# Design review of a minibinder against a thioredoxin-like fold protein

The target was a thioredoxin-like fold domain-containing protein from Pseudomonadota.

Target sequence: MNRRTFVVAGLLVGSMRLPAQAASALEVIYIGGSDCQPCKAWKNKYKAQWLASAEYRQVTWIEVEPPKLKEAYQERFWPGDLKPILDQLPRKSGTPRFLVVLDGKVVANELGVSHWTRIVEVLRKQLA

Starting binder sequence: DDDYYYYEDYEPYARNYLRQKQQQGQRFANEDEMVAALLRYLADQFGLDPDEVRPFVRYLLRR

Backbone model:
């Protein structure tokens, strides 16, 4: 129980800060609305599989889901540090939308439930 | 211009909307009214910006 007790508590925190995670930030952003029917369809079809996936465990998953889908692109519903991501979008309408962001740059932008599988394909290439 | 890929998920909803209106006896006075109704429907149901989706809607009506 020597200095290793300090390491045990620090190990959990220190292990989470491995250089690989700090060197590259890979984020996946879901843009939806609580009243969005296609968003519910995606949740019913894909969300459980996604949350159980290896890819999910390797990214930062962010949900932007205001009460009304028409509000999905209003800045007040976006975390303040994600405003630069919102500003990169060529289109600010439609839900569900999925973004893959690598080091602050949008590298994939897919609108609609049927295009979710392309997000998974992009992630597999980034993590390979 | 080539927005079909971007909005293709909404094509079945748009076509079903028109089919239902026809079955209910709805008649649009002209194509512009049909376009406006589709744009309003897509904005209300899916949050799509009418200006961004208008080319897609016109594409659907020409098929």
């Amino acid at each position: 129980m020597n200095r290793r007790t300090f390491v045990v508590a620090g190990l959990l925190v220190g292990s989470m800060r491995l250089p690989a995670q700090a060197a590259s930030a890979l984020e996946v952003i879901y843009i939806g609305g609580s009243d969005c029917q296609p968003c519910k369809a995606w949740k019913n079809k894909y969300k459980a599989q996604w949350l159980a996936s290896a890819e999910y465990r390797q990214v930062t998953w962010i949900e932007v889901e205001p009460p009304k889908l028409k509000e999905a692109y209003q800045e007040r519903f976006w975390p303040g540090d994600l405003k630069p991501i919102l500003d990169q979008l060529p289109r600010k309408s439609g839900t569900p939308r999925f973004l893959v962001v690598l080091d602050g740059k949008v590298v994939a932008n897919e609108l609609g439930v049927s295009h979710w599988t392309r997000i998974v394909e992009v992630l597999r290439k980034q993590l390979a | 211009d080539d927005d079909y890929y971007y909005y293709e998920d909404y094509e079945p909803y748009a076509r079903n909307y028109l089919r239902q209106k026809q079955q209910q006896g709805q008649r649009f006075a002209n194509e512009d009214e049909m376009v406006a109704a589709l744009l309003r429907y897509l904005a209300d149901q899916f949050g799509l910006d009418p200006d961004e989706v208008r080319p897609f809607v016109r594409y659907l009506l020409r098929r």

All structures and binding outcomes described here were predicted by computation, and none was measured.

## 1. E52I

The binder replacement E52I ranked lower than the starting design, which remained the parent sequence. E52, in the binder's third helix, had rested against target R91 and hydrogen-bonded to target S93. Isoleucine has neither the charge nor the hydrogen-bonding groups to suit that polar patch, a plausible cause, although the variant could not be placed reliably on the target.

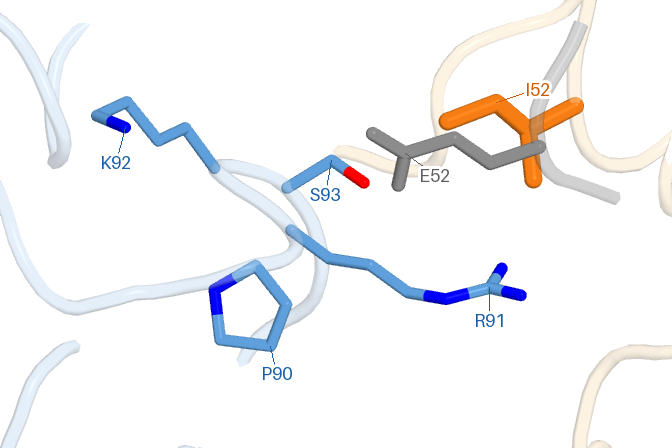
E52I near target P90, R91, K92 and S93, with the old side chain in gray, the new one in orange and target residues in blue. Each close-up shows one of several predicted models, with close polar atoms joined by dashes; some don't hold up in repeat predictions, and the text doesn't count them.

## 2. Q45N

Predicted binding was stronger with Q45N, and the replacement was carried forward. Shortening this second-helix amide by one methylene left it just grazing target L69, as before. Elsewhere, binder Y6 gained packing against target L111, and binder Y5 lost a hydrogen bond to target E110. The local contacts did not explain the gain.

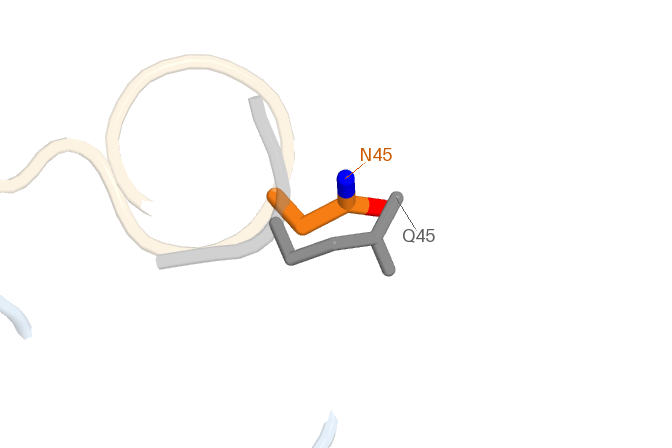
Q45N, with no target residue near enough to be drawn.

## 3. D9H+Y10F

D9H+Y10F ranked far lower than the parent sequence. In the first helix, D9 had lain against target G112 and S114, hydrogen-bonding to the backbone of target V113 and S114 and to the serine side chain. Y10 had packed against target L111 and bonded to the backbone of target T95.

The variant had no dependable pose. Histidine is a poor mimic of a carboxylate and phenylalanine lacks the tyrosine hydroxyl, so either replacement could have removed a polar anchor.

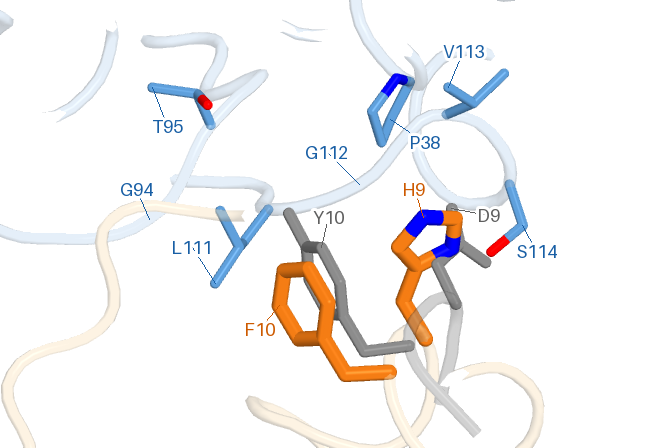
D9H+Y10F among target P38, T95, L111, G112, V113 and S114.

## 4. F46A

With F46A, predicted affinity was far higher, and the variant became the parent sequence. F46, at the end of the second helix, had packed against target P38. Alanine kept that contact, while its backbone formed hydrogen bonds to both the backbone and side chain of target T95. Binder Y10 also reached target P38, although binder D49 lost its backbone bond to target S93. Removing the bulky ring probably let the two main chains approach closely enough to pair.

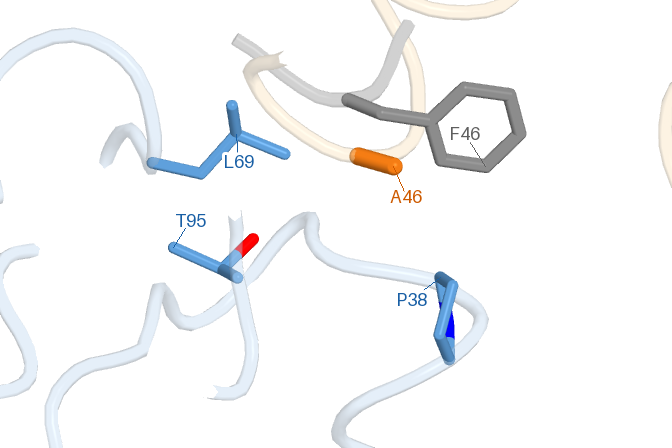
F46A beside target P38, L69 and T95.

## 5. D2E+L48F

D2E+L48F ranked higher, and both replacements were kept. Position 2, in the first helix, made no lasting target contact in either form. In the loop after the second helix, L48 had only brushed target G94 and L111, whereas F48 settled against both and against target S93. Binder Y10 gained packing with target T95, and binder D49 recovered its bond to target S93.

The broad ring may have covered this surface better than leucine, but the step did not separate its effect from that of D2E.

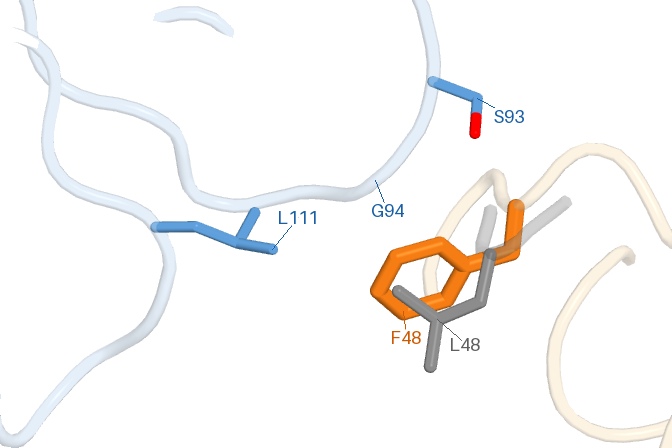
L48F beside target S93, G94 and L111.

## 6. D44H

D44H made predicted binding far weaker and was dropped. D44, in the second helix, had been in marginal contact with target D35 and L69, while histidine only skimmed target P38. The binder shifted: its Y6 and Y7 left target L111, its D9 moved against that leucine, and Y6 lost its hydrogen bond to target R97. The cost seemed to lie in this wider rearrangement.

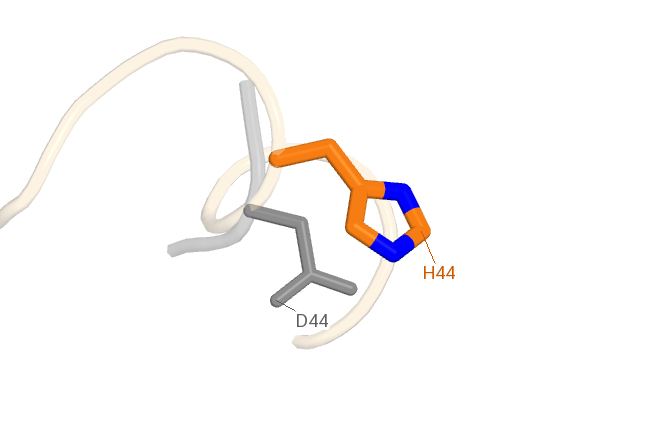
D44H, with the old binder overlaid on the new pose and no target residue within drawing range.

## 7. D1E+Y6V

The pair D1E+Y6V ranked far lower. Neither residue at the binder's N-terminus held a target contact. Y6, in the first helix, had packed against target R91 and L111 and hydrogen-bonded to target R97, but valine touched target H115 instead. Losing tyrosine's reach and hydroxyl could have hurt, though the decline could not be assigned to Y6V alone.

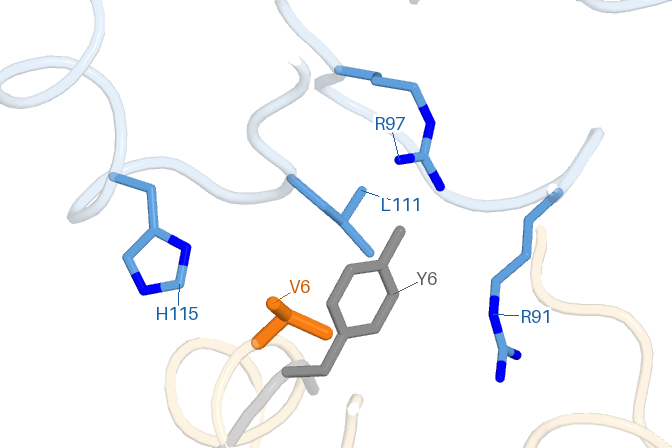
Y6V with target R91, R97, L111 and H115.

## 8. E8L

Predicted affinity was far lower after E8L. The first-helix glutamate had hydrogen-bonded to target H115, and leucine found no steady partner. A hydrocarbon side chain cannot make that bond, which suggested that this position needed a polar group.

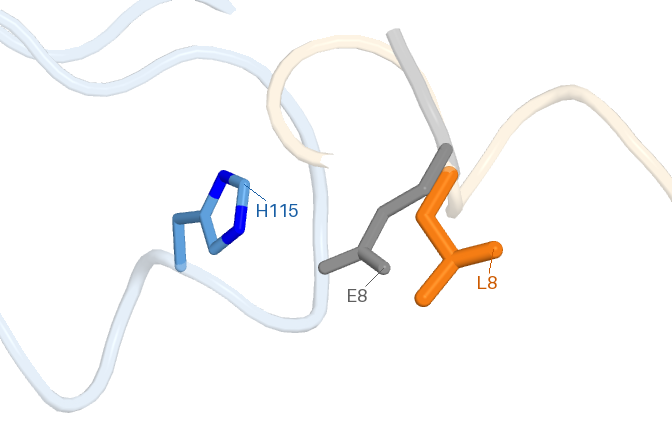
E8L beside target H115.

## 9. A46V+G47Q

A46V+G47Q ranked far below the parent sequence. A46 and the adjoining loop residue G47 had paired their backbones with target T95 and G94, respectively. The variant adopted a different pose, with V46 against target G94 and L111. Q47 lay against target C36, P38 and L69 and took over the backbone bond to target T95.

The original close approach probably had no room for a branched residue at 46, a side chain at 47, or both, and the new contacts did not compensate.

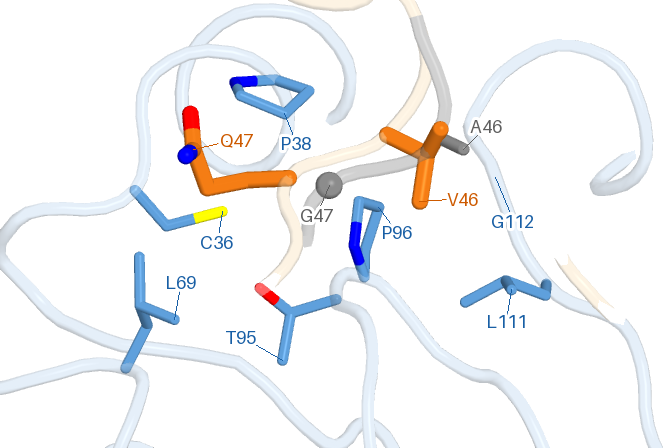
A46V+G47Q near target C36, P38, L69, T95 and L111, with the old binder overlaid on the new pose.

## 10. D1E

On its own, D1E gave far weaker predicted binding. Position 1 again had no persistent target contact. Binder D44 gained a salt bridge to target K70, while binder Y41 and the backbone of binder N45 lost their hydrogen bonds to target Q37. The contacts did not show how a longer terminal side chain caused this. The result also meant that D1E might have accounted for the loss in step 7.

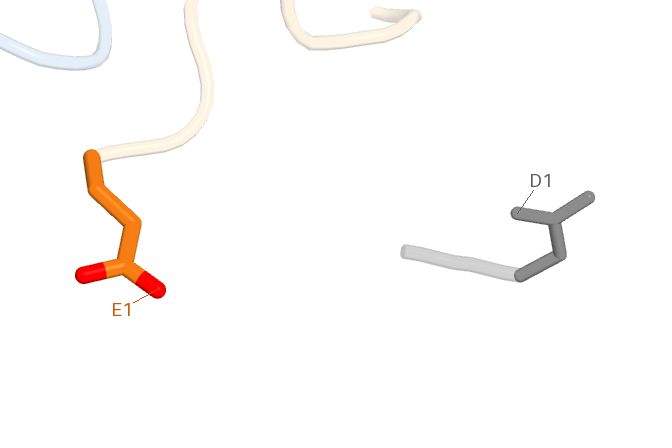
D1E, with the old binder superimposed on the new pose and no target residue close enough to show.

## 11. Y5E

Y5E left predicted affinity essentially unchanged and was not adopted. Y5, in the first helix, had only grazed target H115, whereas glutamate formed a salt bridge with target R118. Exposed charges give up favorable interactions with water when they pair, which may explain the lack of a net benefit.

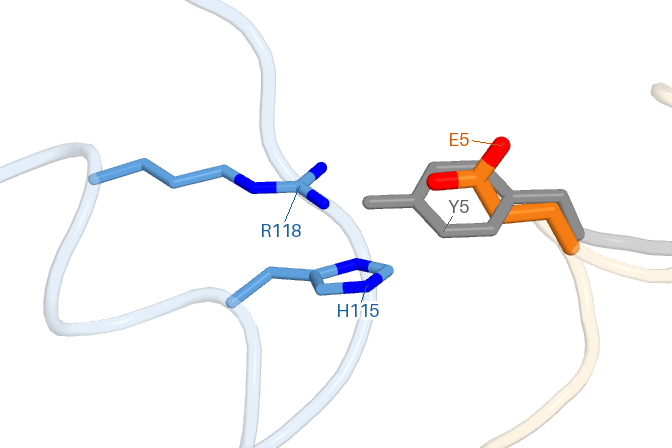
Y5E with target H115 and R118.

## 12. Y13F

The Y13F variant ranked far lower. Both rings packed against target Q37 and P38 from the first helix, but binder Y10 lost its packing with target T95, and binder D49 lost its backbone bond to target S93. The hydroxyl had shown no hydrogen bond to the target, so it may have helped indirectly, by positioning the binder's contact surface.

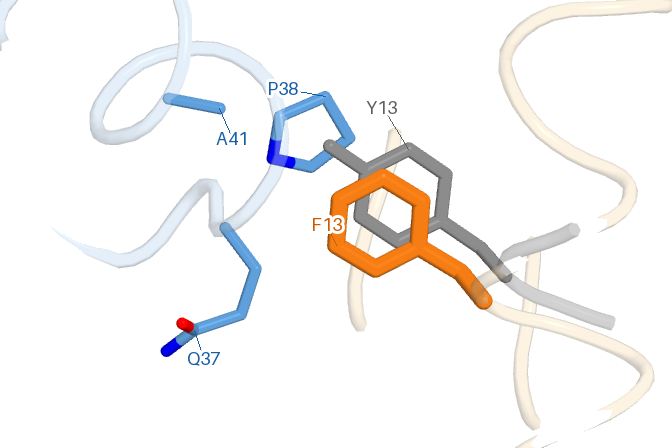
Y13F beside target Q37, P38 and A41.

## 13. Q20R

Predicted binding was far weaker with Q20R. Q20, further along the first helix, had made no stable target contact, and the variant could not be positioned with confidence. Interface contacts offered no explanation.

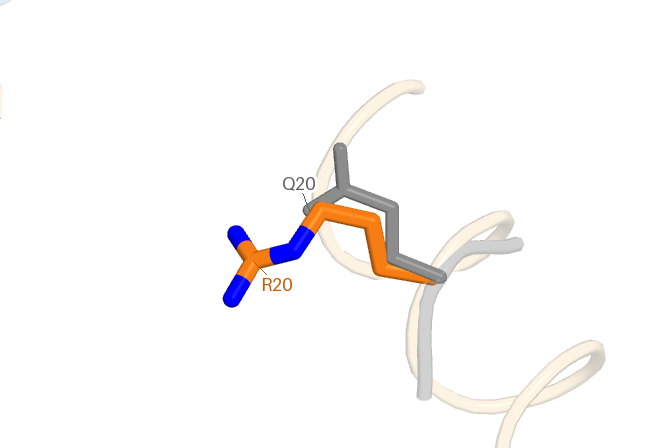
Q20R, with the variant overlaid on the earlier pose and no target residue near enough to draw.

## 14. D49S

D49S ranked about level with the parent sequence, which was retained. Both residues hydrogen-bonded to target S93 through the backbone of the binder's loop, so the side-chain charge appeared dispensable.

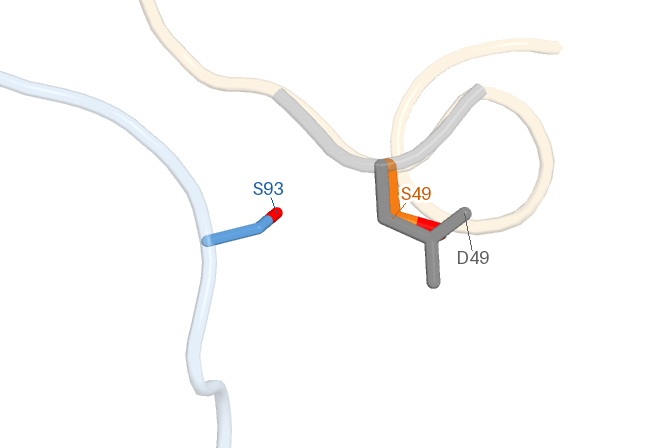
D49S beside target S93.

## 15. A14G+L61V

Together, A14G+L61V lowered predicted affinity sharply. Neither A14 in the first helix nor L61 in the third had steadily touched the target, and no reliable pose emerged. Glycine and valine both favor helices less than the residues they replaced, so either might have weakened the binder's fold.

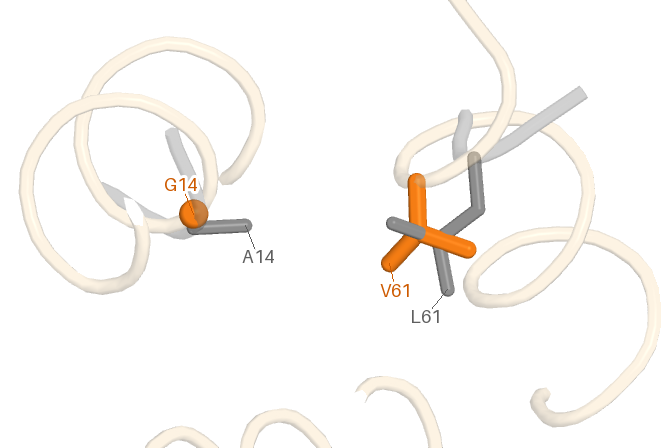
A14G+L61V, with the variant superimposed on the earlier pose and no target residue within drawing range.

## 16. F48I

F48I ranked far lower. The loop phenylalanine had covered target S93, G94 and L111, while the isoleucine variant had no trustworthy placement. Since leucine had also made little contact here, a flat aromatic face seemed to matter more than hydrophobicity alone.

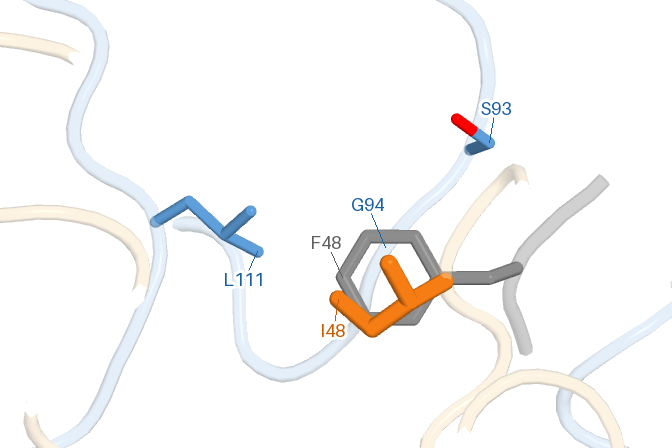
F48I with target S93, G94 and L111.

## 17. Y13M+G47Q

Y13M+G47Q produced far weaker predicted binding. Y13 had rested on target Q37 and P38, and G47 had paired with the backbone of target G94; the variant's pose was uncertain. Losing the ring or crowding the loop could each have been responsible. G47Q had now appeared in two much lower-ranked variants, both times with another replacement.

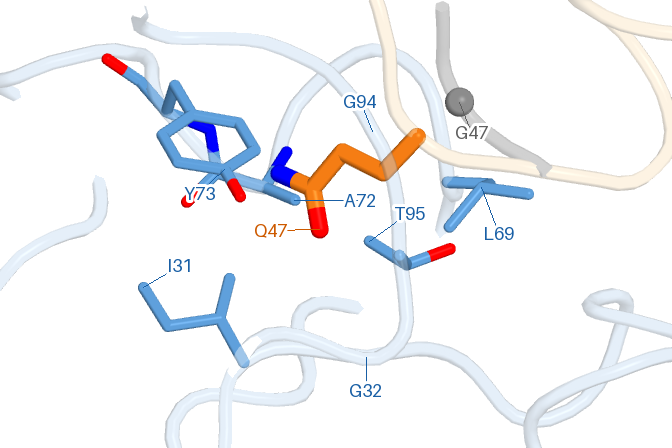
G47Q near target L69, A72, Y73, G94 and T95, with the variant overlaid on the earlier pose.

## 18. D49E

Predicted affinity stayed about the same with D49E, and the parent sequence stood. Glutamate preserved the loop's backbone bond to target S93 and added packing against it. As with serine, the main chain seemed to supply the useful interaction.

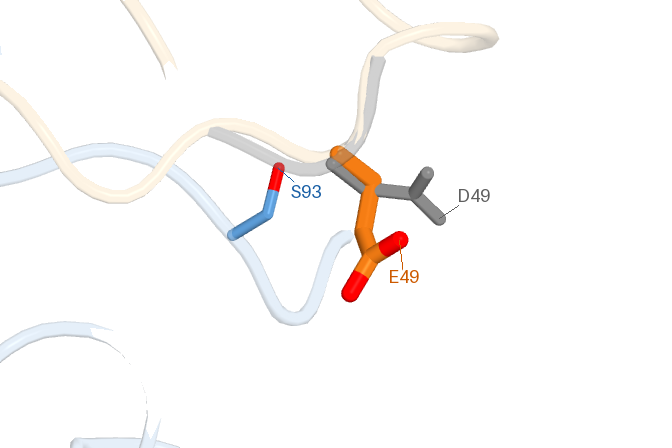
D49E beside target S93.

## 19. Y5M

Y5M ranked far lower and was not kept. Whereas Y5 had lightly touched target H115, methionine lay against target C36, P38 and L69 and paired its backbone with target T95. Binder A46 had held part of that patch in the parent sequence, implying a rearranged complex. Because glutamate had been tolerated at position 5, the loss more likely reflected methionine favoring another arrangement than a need for tyrosine.

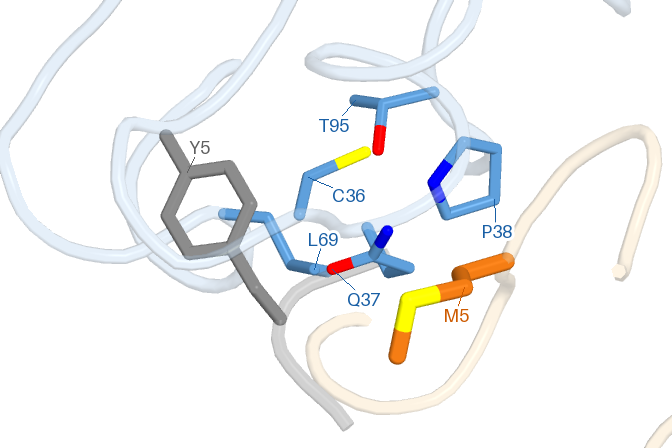
Y5M near target C36, Q37, P38, L69 and T95, with the old binder overlaid on the new pose.

## The final design and what the predictions favored

The best design came from step 5. It carried D2E+Q45N+F46A+L48F and ranked far higher than the starting design.

Final binder sequence: DEDYYYYEDYEPYARNYLRQKQQQGQRFANEDEMVAALLRYLADNAGFDPDEVRPFVRYLLRR

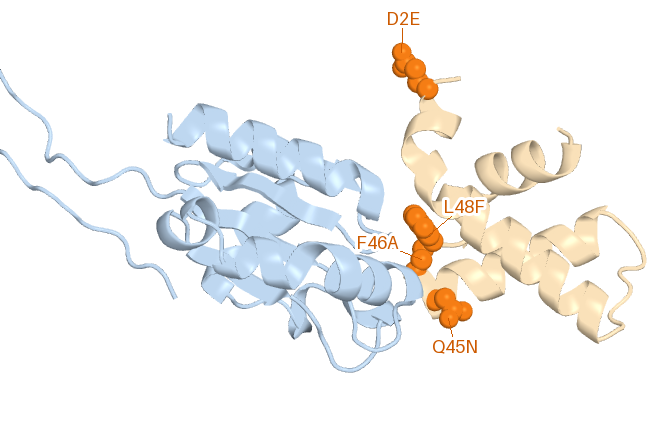
The final complex, with the target in pale blue, the binder in pale orange and side chains that differ from the start as orange spheres.

The predictions favored close backbone pairing with target S93, G94 and T95. Small residues suited this approach: alanine at binder position 46 gave the largest gain, and glycine at 47 appeared useful, though it was never changed alone. Asparagine was preferred to glutamine at 45, and an aromatic ring suited 48, against target S93, G94 and L111. Binder position 49 accepted aspartate, serine or glutamate, while 52 favored glutamate over isoleucine beside target R91 and S93.

The binder's first helix supplied most of the remaining interface through tyrosines and acidic residues. Its Y6, Y7 and Y10 gathered on target L111, E8 bonded to target H115, and D9 bonded to target V113 and S114. Binder Y13 covered target Q37 and P38, with Y41 and N45 from the second helix also bonding to that glutamine. Within the first helix, single replacements supported keeping E8 and the Y13 hydroxyl, while the case for Y6, D9 and Y10 rested on contacts and paired changes.

The predictions disfavored bulk at binder positions 46 and 47, aliphatic replacements at 8, 48 and 52, histidine at 44 and methionine at 5. Nor was a lack of target contact a sign of tolerance, since D1E, Q20R and A14G+L61V each made predicted binding far weaker.